# Nanobody design against a Ferrimonas DUF2750 domain-containing protein

The surface covered by this nanobody, on a DUF2750 domain-containing protein from Ferrimonas, consists of strands, neighboring loops and a helical stretch. It mixes many acidic side chains with aliphatic and aromatic ones. All structures and binding effects described here came from computer models, and none was measured.

Target sequence: MINMNTVSDTVKRFVDATFEGRGFWGLTKGDEWVICDSAQFENADVLPLWSSESAAREHCVEEWEEYEVAMIPLEDFFEIWLNELNQDGVLIGCDWQLSLDGEEIDAMELAKLYQA

Starting nanobody: QVQLQESGGGLVQAGGSLRLSCAASGNNVDFRDMGWYRQAPGKERELVAGINSGGRTKYADSVKGRFTISRDNAKNTVYLQMNSLKPEDTAVYYCAVSLIRRGRISLLRWYWGQGTQVTVSS

Predicted starting complex, target first:
Amino acid sequence: MINMNTVSDTVKRFVDATFEGRGFWGLTKGDEWVICDSAQFENADVLPLWSSESAAREHCVEEWEEYEVAMIPLEDFFEIWLNELNQDGVLIGCDWQLSLDGEEIDAMELAKLYQA
Amino acid sequence: QVQLQESGGGLVQAGGSLRLSCAASGNNVDFRDMGWYRQAPGKERELVAGINSGGRTKYADSVKGRFTISRDNAKNTVYLQMNSLKPEDTAVYYCAVSLIRRGRISLLRWYWGQGTQVTVSS
């Protein structure tokens, strides 16, 4: 059981915004979603997601024209993505800034926050 | 685990040539995109050249006609032939490769080399 008192303000805002917006925004190339290294754990992967299209679009590198911003609907996240991410041990990056300073959370732990 | 080994950097006079190599290790993996980036002191890292698995290339405007990217898929190696070098080409050059994890969702991961110094003297 997650104690809400241990969840950072960034993650709380991310949960509220993605719930209200009914989805998550990520970076894609074609039908493939960008993941990167964890800042906290060696050999761990992170799927960076943003709570708004504009926030995600700030991370598109113009030299790589094939990068796009796409939405994962909230229902698809719970029905499809959670199982895949959990099986692969992929963490969620929450509204990361360009400095790569950001919150990382286990996908199943993040999902529990939407049940409150 | 993917590891990248860059080689071929060094000091060269303006007008000279260098050939960079980057060997990517990893059993039973098909790398999607490969490329070279550079970062000069006090500047942001910028794309120099990229090449996809089908051989389609892309270049920064500043290097078109002077640099040629190529890849050897059997060796998982990407090359950058740098001709007519200018002092402005002085930078640390990083190779980068991407790998696809396929499942019900497909995930694209980029791996970066540690960099090789290229210095072009005037």
């Amino acid at each position: 059981m997650i104690n809400m008192n241990t969840v950072s303000d960034t993650v709380k805002r991310f949960v509220d915004a993605t719930f209200e917006g009914r989805g998550f925004w990520g970076l894609t190339k074609g039908d493939e979603w960008v993941i990167c290294d964890s800042a906290q754990f060696e050999n761990a992967d992170v799927l960076p997601l943003w709570s708004s299209e504009s926030a995600a679009r700030e991370h598109c590198v113009e030299e790589w024209e094939e990068y796009e911003v796409a939405m994962i609907p909230l229902e698809d996240f719970f029905e499809i993505w959670l199982n895949e991410l959990n099986q692969d041990g992929v963490l969620i990056g929450c509204d990361w800034q360009l400095s790569l300073d950001g919150e990382e959370i286990d996908a199943m732990e993040l999902a529990k926050l939407y049940q409150a | 685990q993917v590891q990248l080994q860059e080689s071929g950097g060094g000091l060269v006079q303006a007008g000279g040539s260098l050939r960079l190599s980057c060997a990517a290790s990893g059993n039973n993996v098909d790398f999607r995109d490969m490329g070279w980036y550079r970062q000069a002191p006090g500047k942001e890292r910028e794309l120099v050249a990229g090449i996809n698995s089908g051989g389609r290339t892309k270049y920064a405007d500043s290097v078109k006609g002077r640099f040629t990217i190529s890849r050897d898929n059997a060796k998982n190696t990407v090359y950058l032939q740098m001709n007519s070098l200018k002092p402005e080409d002085t930078a640390v050059y990083y190779c980068a490769v991407s790998l696809i994890r396929r499942g019900r969702i497909s995930l694209l991961r980029w791996y970066w080399g540690q960099g090789t110094q290229v210095t072009v003297s005037s």

Residues are numbered sequentially along each chain, without an antibody numbering scheme. Every change was made in the nanobody, and each candidate was compared with the parent, the best design up to that point. The first parent was the starting nanobody, which could not be placed reliably on the target.

## 1. G50M/R104L

Changing G50 in CDR2 to methionine and R104 in CDR3 to leucine was predicted to be roughly neutral. The pair added hydrophobic surface and removed a positive charge, but the placement remained uncertain, so no contacts could be compared. The starting design stayed the parent.

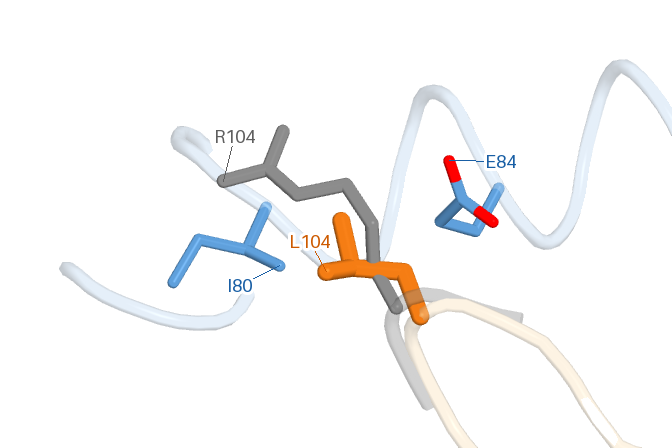
R104L near target I80 and E84, with the old side chain in gray, the new one in orange and target residues in blue. The close-ups each come from a single predicted structure, whose polar contacts are dashed; the text follows the consensus of the predictions, so the two can differ.

## 2. S106G

The calculation disfavored S106G in CDR3, and it was not kept. Glycine removed a small polar side chain and allowed the backbone more freedom. Neither version had a dependable binding geometry, so contacts offered no explanation.

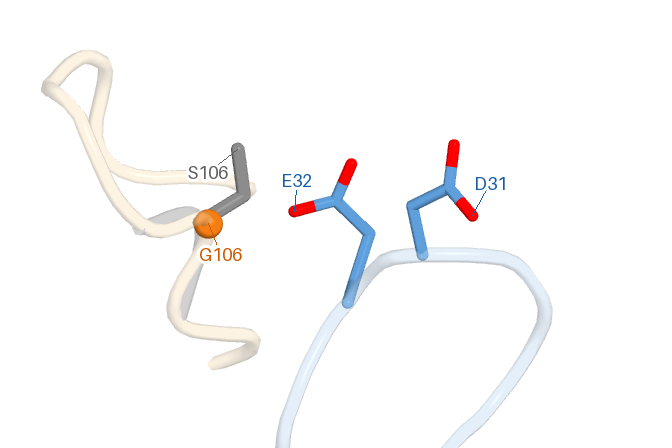
S106G beside target D31 and E32.

## 3. S106N

With S106N, the nanobody was predicted to bind better, and this candidate became the parent. A defined complex emerged where serine had given none. N106 hydrogen-bonded to target D31, rested against target E32 and made a backbone-to-backbone hydrogen bond with target W33. An asparagine amide reaches farther than a serine hydroxyl and can donate to a carboxylate, which may have helped fix CDR3 along the target strand.

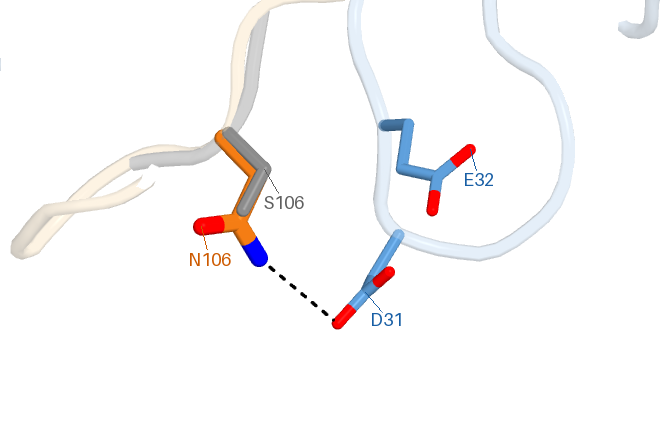
S106N with target D31 and E32.

## 4. D33E/L108F

D33E in CDR1 combined with L108F in CDR3 was computed to make little difference, and the parent was retained. Binder D33 had formed a salt bridge with target K29, whereas the longer glutamate found no lasting partner. F108 preserved the leucine's backbone hydrogen bonds to target W33 and I35 and its contact with target Y67. Binder Y37 lost touch with target E63. The lost contacts seemed dispensable, unless the phenylalanine compensated for them.

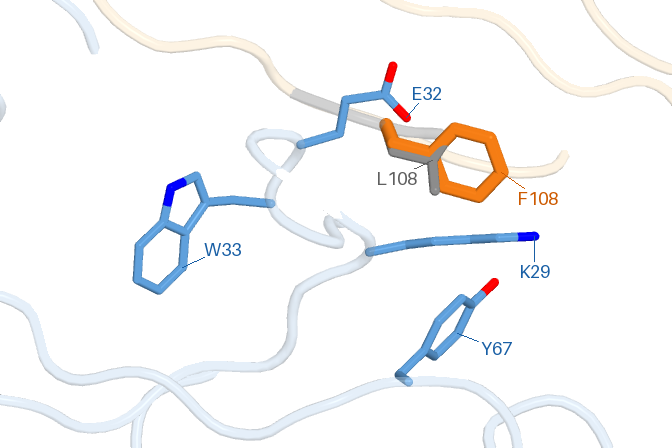
L108F among target K29, E32, W33 and Y67.

## 5. R101Y/R104F

The CDR3 pair R101Y/R104F was predicted to be deleterious and was dropped. In the parent, R101 formed a salt bridge with target D45, and R104 lay against I80 and E84 on the target helix. With aromatic rings at both positions, the complex was no longer well defined. Losing positive charge against an acidic surface was a plausible cause, though neither change could be blamed individually.

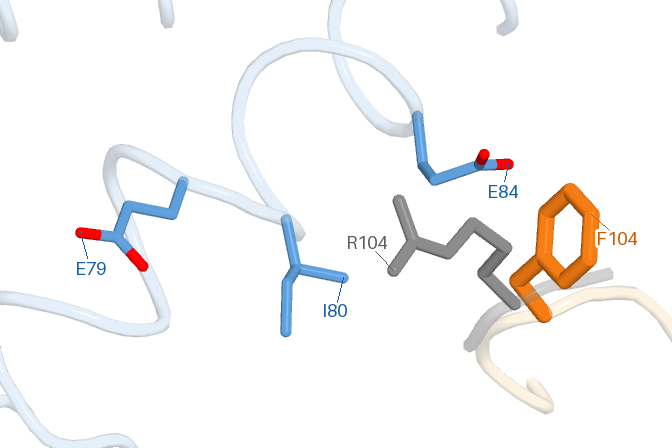
R104F near target E79, I80 and E84.

## 6. I100K/R101H

The candidate carrying I100K/R101H in CDR3 was predicted to bind worse and was set aside. The changes put a charge where I100 had leaned on target E32, and a shorter, mostly uncharged histidine where R101 had paired with target D45. No reliable placement remained. A lysine one position along evidently did not make up for the isoleucine and arginine together.

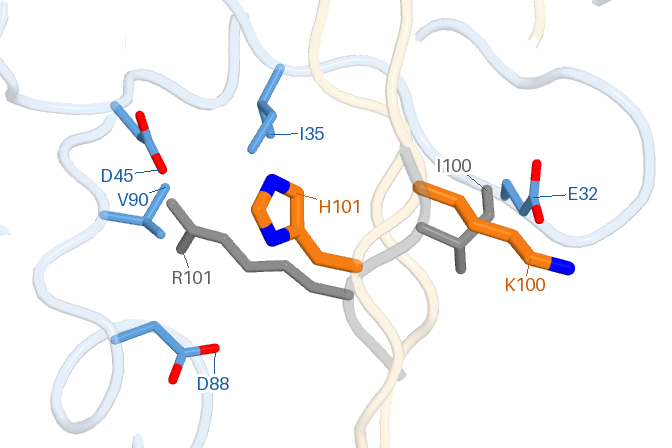
I100K and R101H with target E32, I35, D45, D88 and V90.

## 7. N106Y

N106Y was computed to be unfavorable, so asparagine stayed. N106 had engaged target D31, E32 and the W33 backbone, but the tyrosine version could not be positioned with any certainty. Given the results with serine and glycine, the site appeared to need a polar group at the right distance. A tyrosine hydroxyl probably sat too far out, on too bulky a ring.

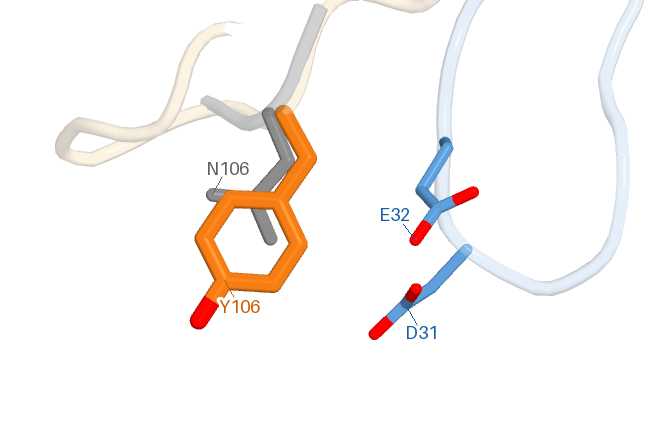
N106Y next to target D31 and E32.

## 8. G103Y

Introducing G103Y in CDR3 was predicted to be harmful, and the parent stood. The glycine had made no persistent contact with the target, yet replacing it left the binding geometry unresolved. Lost contacts could not explain this. The loop may have needed glycine's flexibility, or may have lacked room for a ring.

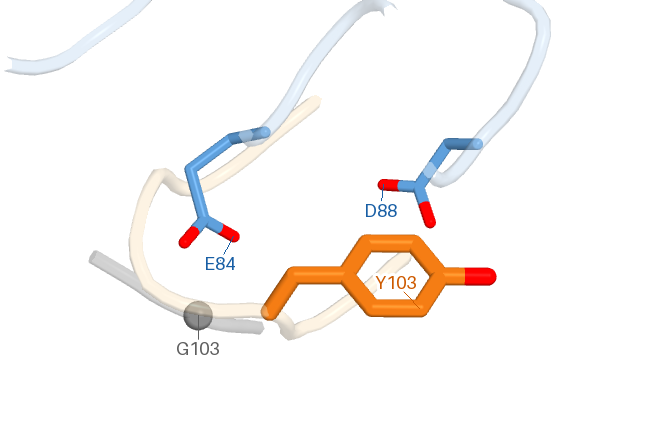
G103Y near target E84 and D88.

## 9. I100R/R104Y

I100R/R104Y was disfavored by the calculation and went no further. The parent had I100 against target E32 and R104 against target I80 and E84, while the candidate had no trustworthy placement. Net charge was unchanged, which suggested that the position and shape of the side chains mattered too. The effects of the two changes could not be separated.

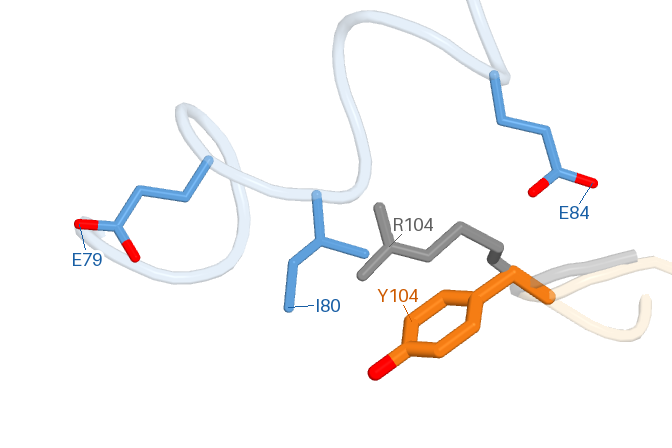
R104Y beside target E79, I80 and E84.

## 10. R109K

R109K in CDR3 was predicted to be strongly beneficial and was carried forward with S106N. The arginine had touched target I35 and D45 and formed salt bridges with target D37 and D45. Lysine kept all of this and also settled against target C36 and D37. Its slimmer end may have fitted more closely than the broad guanidinium while supplying the same charge, although the contact differences were modest for so large a gain.

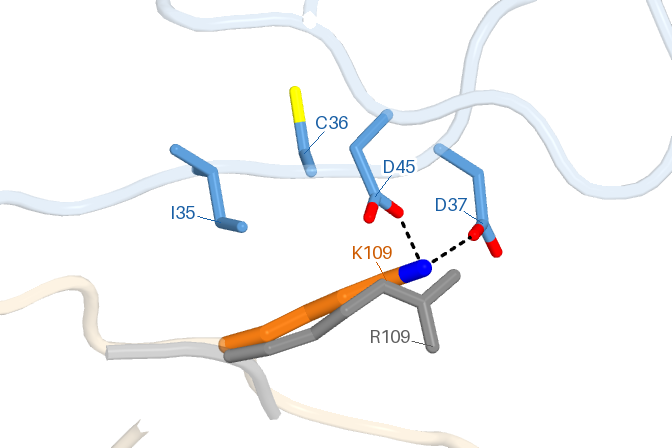
R109K with target I35, C36, D37 and D45.

## 11. D33W/N106Y

Combining D33W in CDR1 with N106Y gave a candidate predicted to bind far worse, and it was discarded. Large aromatics replaced both the aspartate that paired with target K29 and the asparagine that hydrogen-bonded to target D31, and the model no longer settled on a complex. N106Y alone had been disfavored on the previous parent, so it probably contributed. The tryptophan's share was unknown.

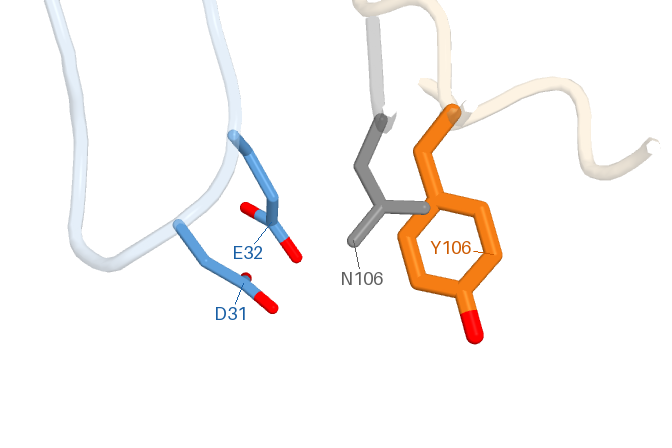
N106Y near target D31 and E32, with the variant laid onto the earlier design's pose.

## 12. R102H/K109Y

The CDR3 changes R102H/K109Y were computed to be highly unfavorable and were not adopted. R102 had formed a salt bridge with target E32, but histidine made no stable contact. Y109 still touched target I35 and D45 and hydrogen-bonded to target D88, yet lacked the lysine's salt bridges with D37 and D45. The nanobody also moved, separating its I105 from target L85 and its W112 from target E63. The new hydrogen bond was apparently a poor exchange for the charge pairs lost at both positions.

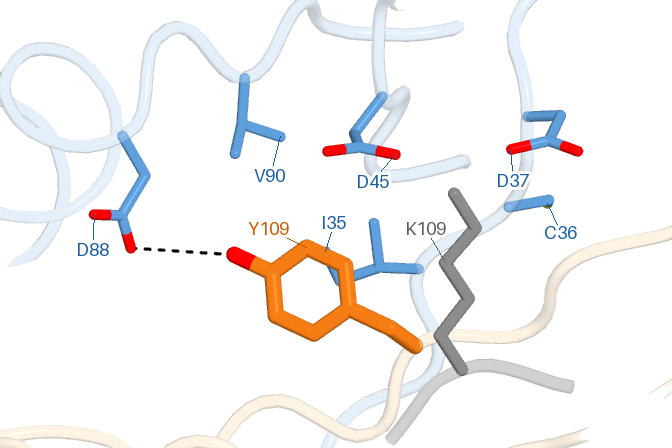
K109Y among target I35, C36, D37, D45, D88 and V90.

## 13. N106G

On its own, N106G was predicted to be very harmful, leaving the parent in place. Glycine maintained the backbone hydrogen bond with target W33 but gave up the hydrogen bond to D31 and the contact with E32. Binder R102 also lost its salt bridge to target E32, while binder R104 gained a backbone hydrogen bond to target E84. Since the backbone pairing survived, the asparagine side chain seemed to be what mattered, perhaps partly by holding the neighboring loop in position.

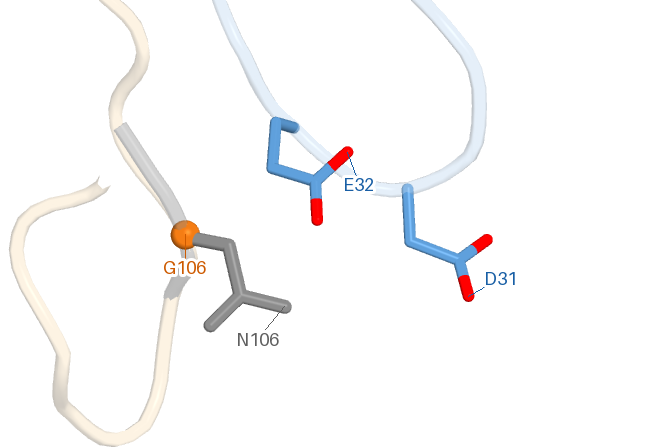
N106G beside target D31 and E32.

## 14. R101N/L108W

The calculation strongly disfavored R101N/L108W, and neither change was kept. In this parent, R101 lay against target D88 and formed a salt bridge with it, while L108 paired with the target backbone at W33 and I35 and touched Y67. The candidate had no well-defined placement. The missing charge, the bulky indole or both could have been responsible.

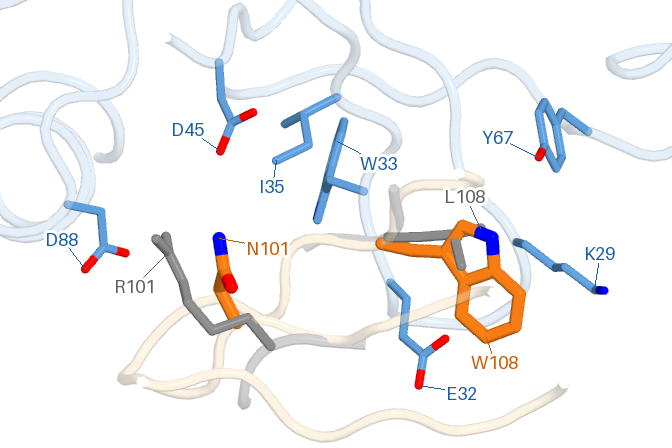
R101N and L108W with target K29, E32, W33, I35, D45, Y67 and D88.

## 15. I100V/L108V

I100V/L108V was predicted to be helpful and became the new parent. V100 kept the isoleucine's contact with target E32. V108 retained the backbone hydrogen bonds to target W33 and I35 and the contact with Y67, and now also touched E32 and V34. Elsewhere, binder R45 gained a salt bridge with target E62, binder N106 came up against target D31, and binder W110 met target E63. Smaller side chains may have allowed closer seating, and valine suits an extended backbone, but the gain belonged to the pair.

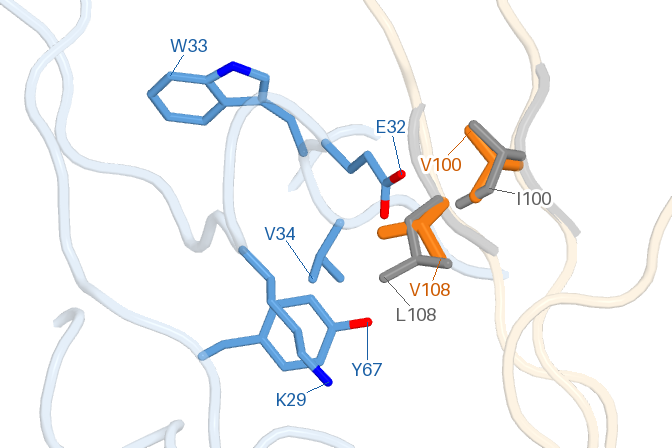
I100V and L108V with target K29, E32, W33, V34 and Y67.

## 16. V100N/V108W

With V100N/V108W, predicted binding was much worse, so the valines were retained. They had rested against target E32, with V108 also contacting V34 and Y67, and replacing them left the placement uncertain. Both candidates with W108 had now fared very badly, whereas the one with F108 had been neutral. This suggested a size limit, although W108 never appeared alone and the polar N100 might also have hurt.

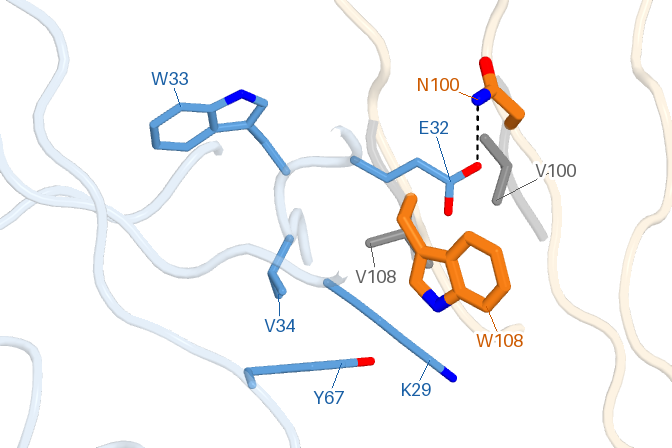
V100N and V108W near target K29, E32, W33, V34 and Y67.

## 17. L107I

L107I in CDR3 was predicted to bind worse and was not taken up. Both isomers touched target I35. With isoleucine, binder R102 gained a salt bridge to target D31, but binder I105 lost contact with target L85 and binder K109 with target C36. Branching nearer the backbone may have nudged the loop and loosened the fit on either side.

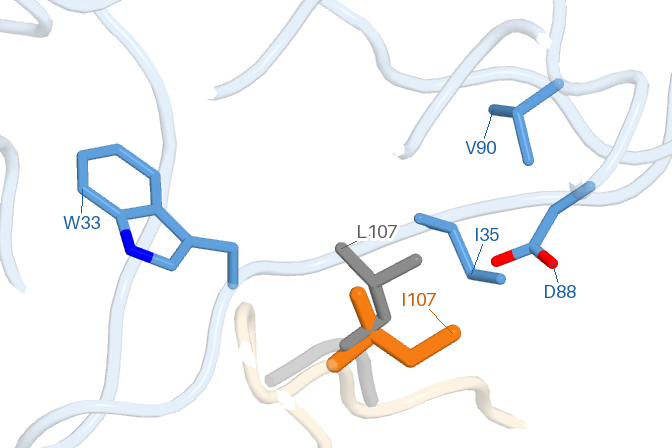
L107I with target W33, I35, D88 and V90.

## What the predictions favor on this target

The best design was candidate 15, carrying I100V/S106N/L108V/R109K. It was predicted to bind far better than the starting nanobody, with moderate confidence in the modelled interface.

Final nanobody: QVQLQESGGGLVQAGGSLRLSCAASGNNVDFRDMGWYRQAPGKERELVAGINSGGRTKYADSVKGRFTISRDNAKNTVYLQMNSLKPEDTAVYYCAVSLVRRGRINLVKWYWGQGTQVTVSS

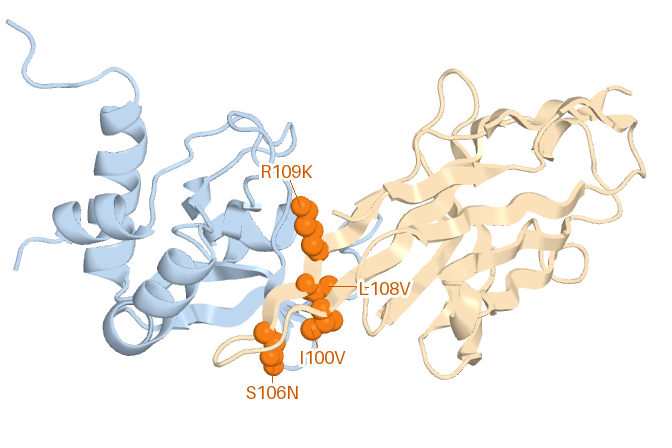
The whole final complex, with the target in pale blue, the binder in pale orange and side chains that differ from the start as orange spheres.

CDR3 carried most of the modelled interface, with binder residues 106 and 108 pairing with the target backbone at W33 and I35. The clearest preferences, each isolated by a single change, were asparagine at 106 to reach target D31, lysine at 109 to meet target D37 and D45, leucine at 107 against target I35, and glycine over tyrosine at 103. Compact hydrophobic residues at 100 and 108 were favored as a pair.

Around this core, binder R101 paired with target D45 and D88, and binder R32 and R102 with target E32. Binder R104 and I105 covered the helix at target I80, W81, E84 and L85. Binder R45 and K58 reached target E62 and E66, while binder Y37, W110 and W112 lay against target E63. Apart from R101, R102 and R104, these residues were never varied.

The predictions favor keeping the CDR3 arginines, although they were only ever replaced alongside other changes. They argue against glycine or tyrosine at 106 and isoleucine at 107 and, less directly, against charged or polar residues at 100, tryptophan at 108 and tyrosine at 109. No candidate that added an aromatic ring was favored. Overall, the calculations favor a closely fitting CDR3 backbone with compact side chains, flanked by positive charges that meet the target's carboxylates.